The target is a redoxin family protein from Pseudomonadota, possibly one domain of a larger chain. Its binding site is a largely hydrophobic patch of strands, bordered by helices and loops, and the binder is a nanobody. Every structure and effect here is predicted, and no binding measurements are involved.

Target sequence: ATVPQALFSLKTPDNRPASVFLKKDKPTLIKFWASWCPLCLSELGQTEKWAQDAKFSSANLITVASPGFLHEKKDGDFQKWYAGLNYPKLPVVTDNGGTIAQSLNISVYPSWALI

Starting nanobody: QVQLQESGGGLVQAGGSLRLSCAASGRSSIILIMGWFRQAPGKEREFVAAVNLIFGNTYYADSVKGRFTISRDNAKNTVFLQMNSLKPEDTAVYYCAGTNVMPPGFSASTFDYWGKGTQVTVSS

Predicted complex (target, then binder):
């Protein structure tokens, strides 16, 4: 239960609550990614499309960035960097320090988990 | 909790075929990767095959590639292992296994959910 609770406490890069993306009755499909990961960046557009696709509507599809973890930018710098990207419908939440990634033993990006 | 139930094991002659099934229930909606391991007497549990239930990618151990096929029923949380051209060295208890995280490698230590196993015996 700690991972789902932690997820609901997170915020988007523009400081909205993660609950804008999450329904409690659905499992959550998470893509973990980093700004320094070329494969991750090349996949953001497809992930955005999947997040809008009714085919995946049985789950909350979101992505998690982890400022300050595994060499990711600090929170403020990540927010500035992300604001320059053009993925207006991509669900992104930030987890400062990578607490969720660590609890799921995520050590490689991109990684997927279902919770 | 996640519950995994195997079926379809049995005795078969070498060269024959057998189809195993694994049904997932309980909190099975959190399973991302589902697959099969096997354990022969006196040996460690070894990876056989797996499928990503969201994206459909399949994975096989070298020892079964070309002979075994993993598949899934999209309408059910059920995974199948079609085993063709069976050899006596395929004799083992076959375990259904699952995990909610894409593992870095397919070893028993990277899977969290396990069935009770079903015996497959290939006679010469």
């Amino acid at each position: 239960a700690t991972v789902p609770q932690a997820l609901f406490s997170l915020k988007t890069p523009d400081n909205r609550p993660a609950s804008v993306f999450l329904k409690k009755d659905k499992p959550t499909l998470i893509k973990f990614w980093a700004s320094w990961c070329p494969l991750c960046l090349s996949e953001l557009g497809q992930t955005e499309k999947w997040a809008q696709d009714a085919k995946f509507s049985s789950a909350n599809l979101i992505t998690v960035a982890s400022p300050g973890f595994l060499h990711e930018k600090k929170d403020g710098d990540f927010q500035k960097w992300y604001a320059g990207l053009n993925y207006p419908k991509l669900p992104v939440v930030t987890d400062n320090g990578g607490t969720i990634a660590q609890s799921l033993n995520i050590s490689v990006y991109p990684s997927w988990a279902l919770i | 909790q996640v519950q995994l139930q195997e079926s379809g094991g049995g005795l078969v002659q070498a060269g024959g075929s057998l189809r195993l099934s694994c049904a997932a229930s309980g909190r099975s909606s959190i399973i991302l990767i589902m697959g099969w391991f096997r354990q022969a007497p006196g040996k460690e549990r070894e990876f056989v095959a797996a499928v990503n239930l969201i994206f459909g990618n399949t994975y096989y151990a070298d020892s079964v590639k070309g002979r075994f096929t993993i598949s899934r029923d999209n309408a059910k949380n059920t995974v199948f292992l079609q085993m063709n051209s069976l050899k006596p060295e395929d004799t083992a208890v076959y375990y259904c296994a699952g995990t909610n995280v894409m593992p870095p490698g397919f070893s028993a230590s990277t899977f969290d959910y396990w069935g009770k196993g079903t015996q497959v015996t290939v006679s010469s």

Numbering runs sequentially along each chain, with no antibody scheme. Target residues S111 to I115 form a strand at the site, with L29, W50 and F56 nearby. Each candidate is built on the incumbent, the best design so far, and compared with it.

## Candidate 1

The binder takes I to R at position 30, I to K at position 31 and N to Q at position 100. Both isoleucines graze target L114, and N100 hydrogen-bonds to its backbone. The interface is predicted to bind far worse, and no reliable pose emerges. Two charges beside a hydrophobic patch could be responsible, as could the longer amide.

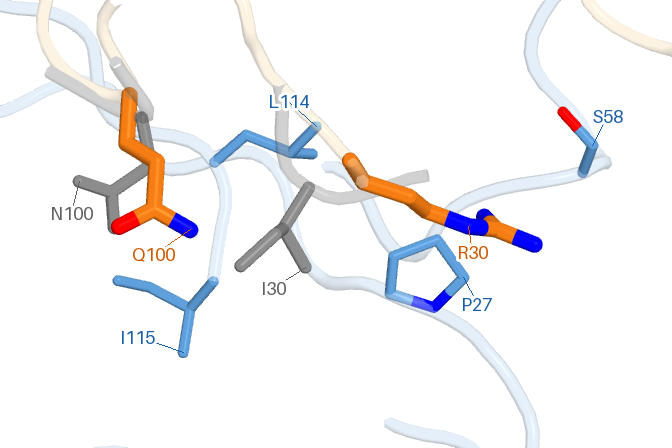
N to Q at position 100 and I to R at position 30 near target L114 and I115, with old side chains gray, new ones orange and target residues blue. Only one of the repeated predictions is pictured each time, with dashes for its possible hydrogen bonds; the discussion ignores those that don't recur across predictions.

## Candidate 2

The mutation is F to Q at position 55, in CDR2, where the ring rests against target W50 and W112. Against the incumbent, this is predicted to make a much poorer binder, with no dependable pose. A polar amide probably cannot replace a ring between two tryptophans.

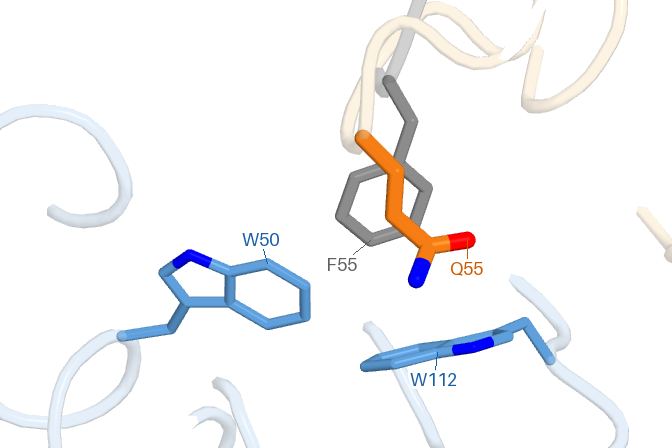
F to Q at position 55, with target W50 and W112.

## Candidate 3

S to A at position 29 joins F to A at position 55. The serine brushes target P27 and L114, while F55 contacts the tryptophans. The computed verdict is a large loss. Placement becomes uncertain, plausibly because alanine leaves the ring's space empty, though neither mutation is isolated.

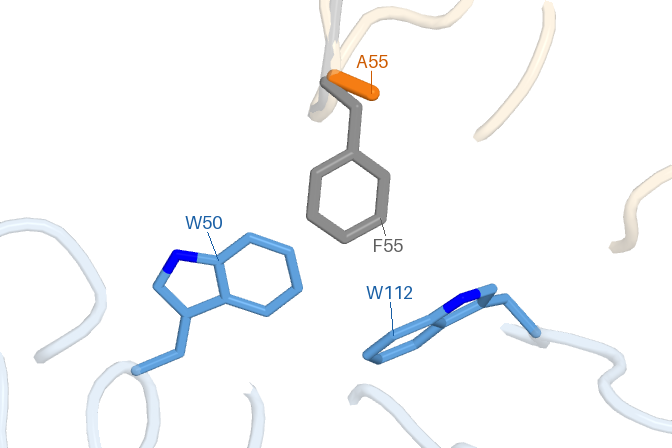
F to A at position 55, overlaid on the earlier pose with target W50 and W112.

## Candidate 4

CDR1 receives I to Y at position 31 and L to N at position 32. I31 skims target L114, and L32 leans on target W112. Predicted binding is much lower, without a settled pose. Asparagine may forfeit a hydrophobic contact, or tyrosine may crowd the loop.

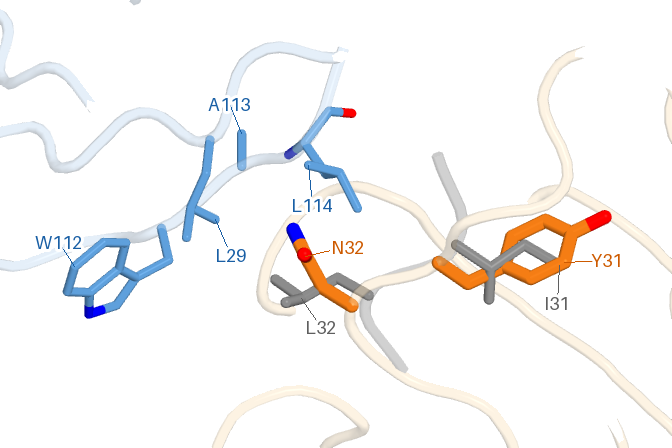
L to N at position 32 and I to Y at position 31, overlaid on the earlier pose with target W112 and L114.

## Candidate 5

Next is F to W at position 55, replacing the ring that meets target W50 and W112. The modelled interaction loses a great deal of strength and has no trustworthy pose. Aromatic character alone is apparently insufficient, and the larger indole may not fit.

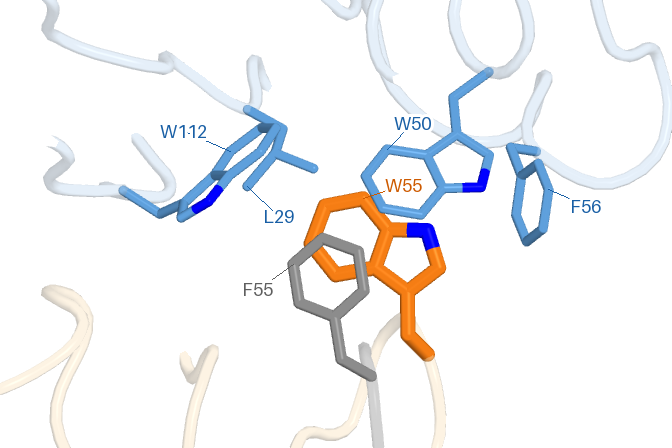
F to W at position 55, among target L29, W50, F56 and W112.

## Candidate 6

F to L at position 55 comes with N to L at position 100, changing the tryptophan contact and the residue bonded to target L114. In the prediction, the pair seems to hurt binding badly. No convincing pose remains. Leucine offers neither a flat ring nor a hydrogen-bonding side chain, and either absence could matter.

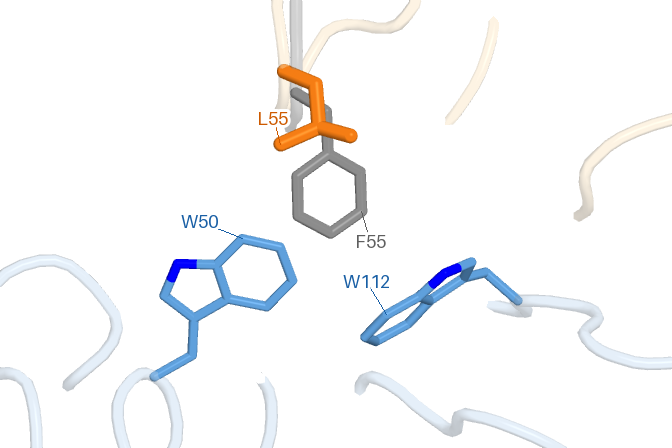
F to L at position 55, overlaid on the earlier pose with target W50 and W112.

## Candidate 7

The same two contacts are varied by F to I at position 55 and N to F at position 100. This interface is expected to bind far worse, and its geometry is unresolved. A branched chain may suit the tryptophans poorly, while a ring cannot reproduce the amide's hydrogen bond.

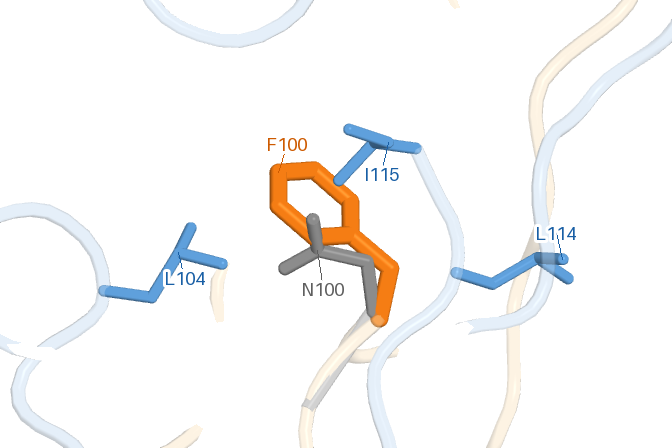
N to F at position 100, overlaid on the earlier pose with target L104, L114 and I115.

## Candidate 8

Here I to L at position 30 accompanies L to Y at position 32. I30 lightly touches target L114 and I115, and L32 sits against target W112. The predicted result is a much poorer binder that cannot be placed reliably. Tyrosine's bulk is a plausible cause, but the pairing leaves that open.

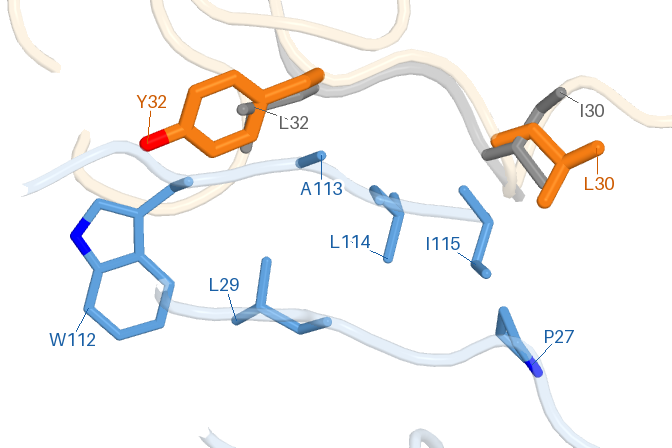
L to Y at position 32 and I to L at position 30, near target W112, L114 and I115.

## Candidate 9

S to F at position 29 replaces the serine that grazes target P27 and L114. The computed verdict is neutral, so the incumbent stays. The new ring lies against P27, a common pairing for aromatics and proline, but brings no evident advantage here.

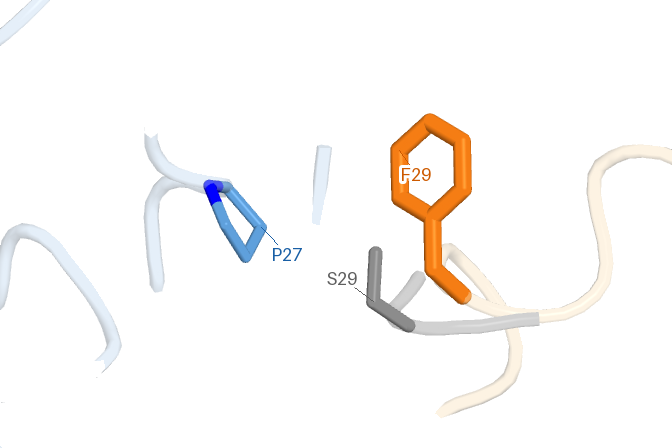
S to F at position 29, beside target P27.

## Candidate 10

D to A at position 112 alters a binder CDR3 residue with no lasting target contact. Predicted binding is higher, and this becomes the incumbent. Alanine makes no steady contact either, so the contacts do not explain the gain. Removing the charge might influence the loop's shape.

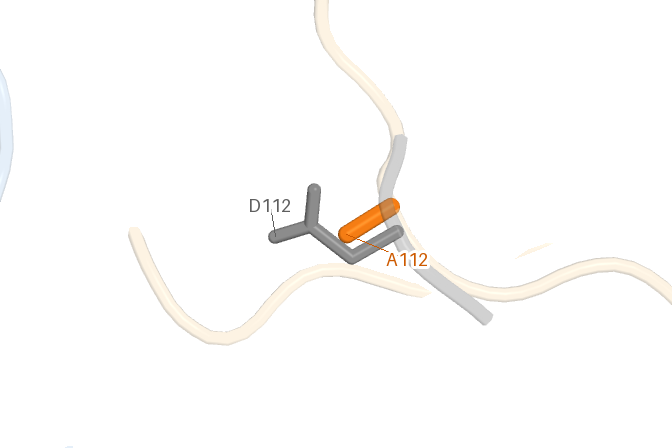
D to A at binder position 112, with no target residue close enough to draw.

## Candidate 11

I to L at position 31 changes a residue that only brushes target L114. The modelled interaction keeps about the incumbent's strength, and the mutation is not retained. Leucine makes the same glancing contact, suggesting that either isomer serves.

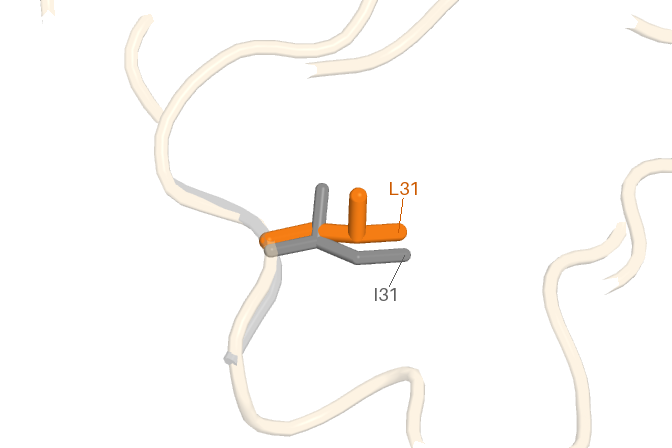
I to L at position 31, with no target residue close enough to draw.

## Candidate 12

L to Y at position 32 is paired with F to V at position 55. Both old residues touch target W112, and in this incumbent F55 also reaches target L29, W50 and F56. The prediction suggests severe harm to binding, with no credible pose. Two hydrophobic contacts change size together, and either could be at fault.

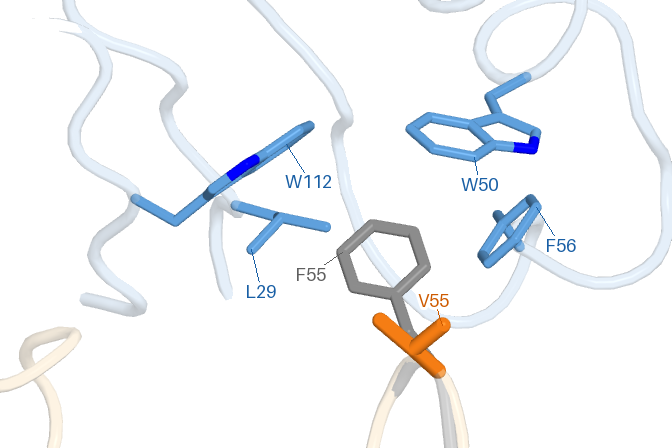
F to V at position 55, overlaid on the earlier pose with target L29, W50, F56 and W112.

## Candidate 13

The mutations are I to S at position 30 and P to R at position 104. I30 now rests on target I115, while P104 has no steady partner. The interface is predicted to bind about as before, so neither is kept.

Serine still touches I115. Arginine lies against target V108 and hydrogen-bonds to target S111 and the backbone of V108 and P110, while binder I54 loses target F56. Gains and losses may cancel.

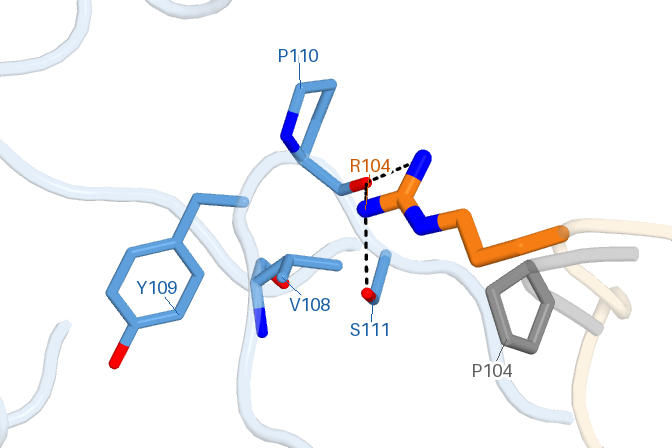
P to R at position 104, with target V108, Y109, P110 and S111.

## Candidate 14

N to F at position 100 is tried alone, replacing the residue that bonds to target L114 through both backbone and side chain. This is predicted to leave a much poorer binder, with no secure pose. Even on this hydrophobic site, a small amide that can satisfy the target's backbone seems more useful than a ring.

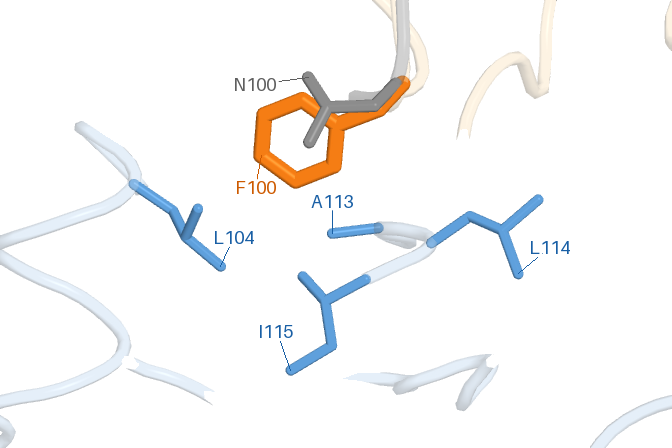
N to F at position 100, overlaid on the earlier pose with target A113, L114 and I115.

## Candidate 15

This candidate combines I to L at position 31, M to Q at position 102 and P to R at position 104. I31 skims target L114, M102 pairs backbone to backbone with target W112, and binder P104 makes no steady contact. The computed verdict is a gain, and all three enter the incumbent.

L31 and Q102 preserve the old contacts. R104 meets target L39 and P110, forming a backbone hydrogen bond with the latter. Binder L32 gains target L29 and A113, and F55 gains target L61, while binder I30 and I54 lose I115 and F56 respectively. Longer backbone pairing and fuller packing may explain the gain, but no single mutation can claim it.

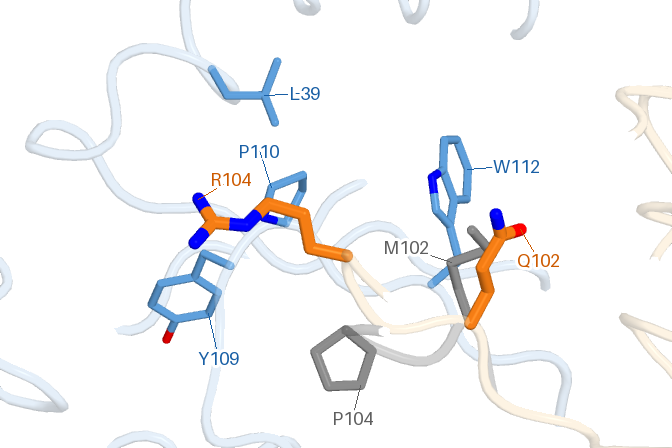
P to R at position 104 and M to Q at position 102, with the old binder overlaid on the new pose near target L39, P110 and W112.

## Candidate 16

T to S at position 110 trims a binder CDR3 residue that has no regular target contact. Predicted binding is steady, and the incumbent stands. Serine also finds no partner, so the missing methyl group probably matters little.

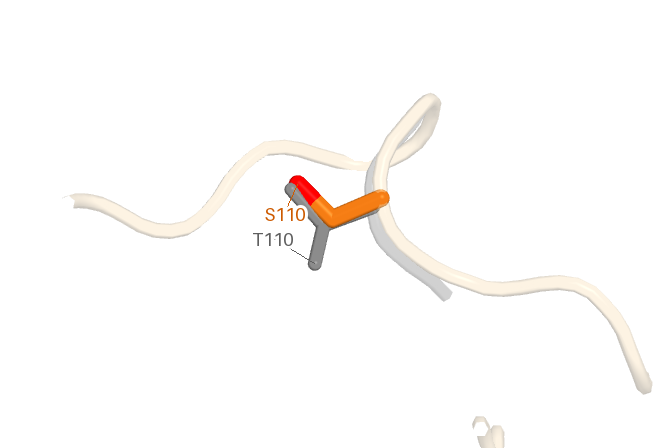
T to S at binder position 110, with no target residue close enough to draw.

## Candidate 17

S to F at position 29 is combined with L to R at position 53. The serine grazes target L114, and L53 has no consistent contact. The modelled interaction gains strength over the incumbent, and both mutations are carried forward.

F29 settles on target P27, while R53 finds no steady partner. Binder L32 adds target L114. Binder R104 gives up its packing on target L39 and P110 to lie against V108, and now bonds to the P110 backbone through its side chain. Since F29 was neutral earlier, the benefit may depend on R53 or on the mutations adopted in between.

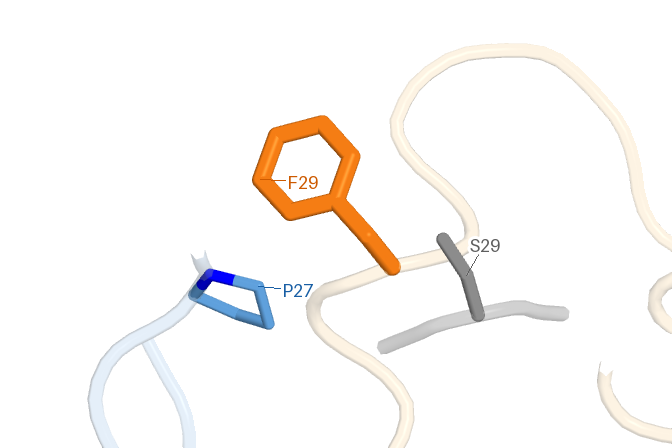
S to F at position 29, with target P27.

## Candidate 18

The binder takes F to W at position 29, L to S at position 32 and R to L at position 104. F29 covers target P27, and L32 contacts target L29, W112, A113 and L114. R104 hydrogen-bonds to target V108, P110 and S111. In the prediction, the combination seems very damaging, and no firm pose survives. Lost packing, lost hydrogen bonds or an oversized ring could each contribute.

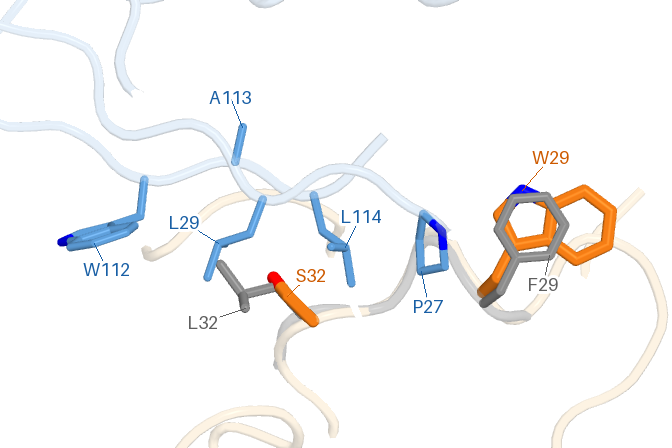
L to S at position 32 and F to W at position 29, overlaid on the earlier pose with target P27, L29, W112 and L114.

## What the target wants

The best design is candidate 17, predicted to bind far better than the start, with a moderately confident interface. It differs by F29, L31, R53, Q102, R104 and A112.

Final nanobody: QVQLQESGGGLVQAGGSLRLSCAASGRSFILLIMGWFRQAPGKEREFVAAVNRIFGNTYYADSVKGRFTISRDNAKNTVFLQMNSLKPEDTAVYYCAGTNVQPRGFSASTFAYWGKGTQVTVSS

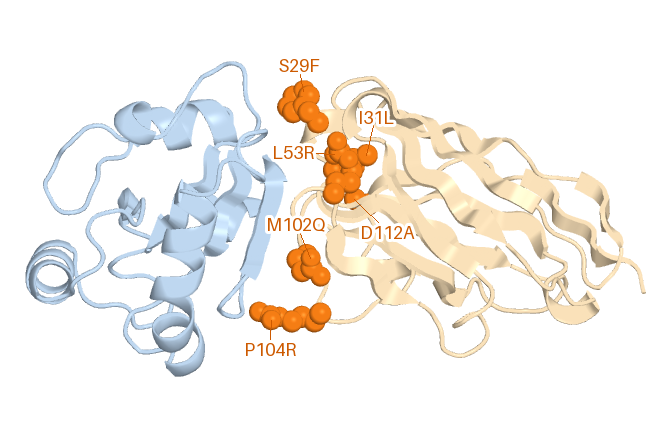
The final complex, with the target pale blue, the binder pale orange and side chains that differ from the start as orange spheres.

The predictions favor a closely fitted hydrophobic core. Binder position 55 wants phenylalanine, which contacts target L29, W50, F56, L61 and W112; every candidate replacing it fares far worse. Leucine at binder position 32 also appears important, though it is never changed alone. Around them, binder F29, I30 and I54 touch target P27, I115 and L29 respectively.

They also favor hydrogen bonds from CDR3 along the target's strand. Binder position 100 suits asparagine, bonded to target L114. Position 102 pairs with target W112 through its backbone, as either methionine or glutamine. Arginine at binder position 104 reaches target V108, P110 and S111, although its benefit is not isolated. Away from the contacts, alanine is preferred to aspartate at binder position 112.

The changes to avoid, on these predictions, are resizing or adding polarity at binder positions 32 and 55, and trading the amide at position 100 for a hydrophobic side chain.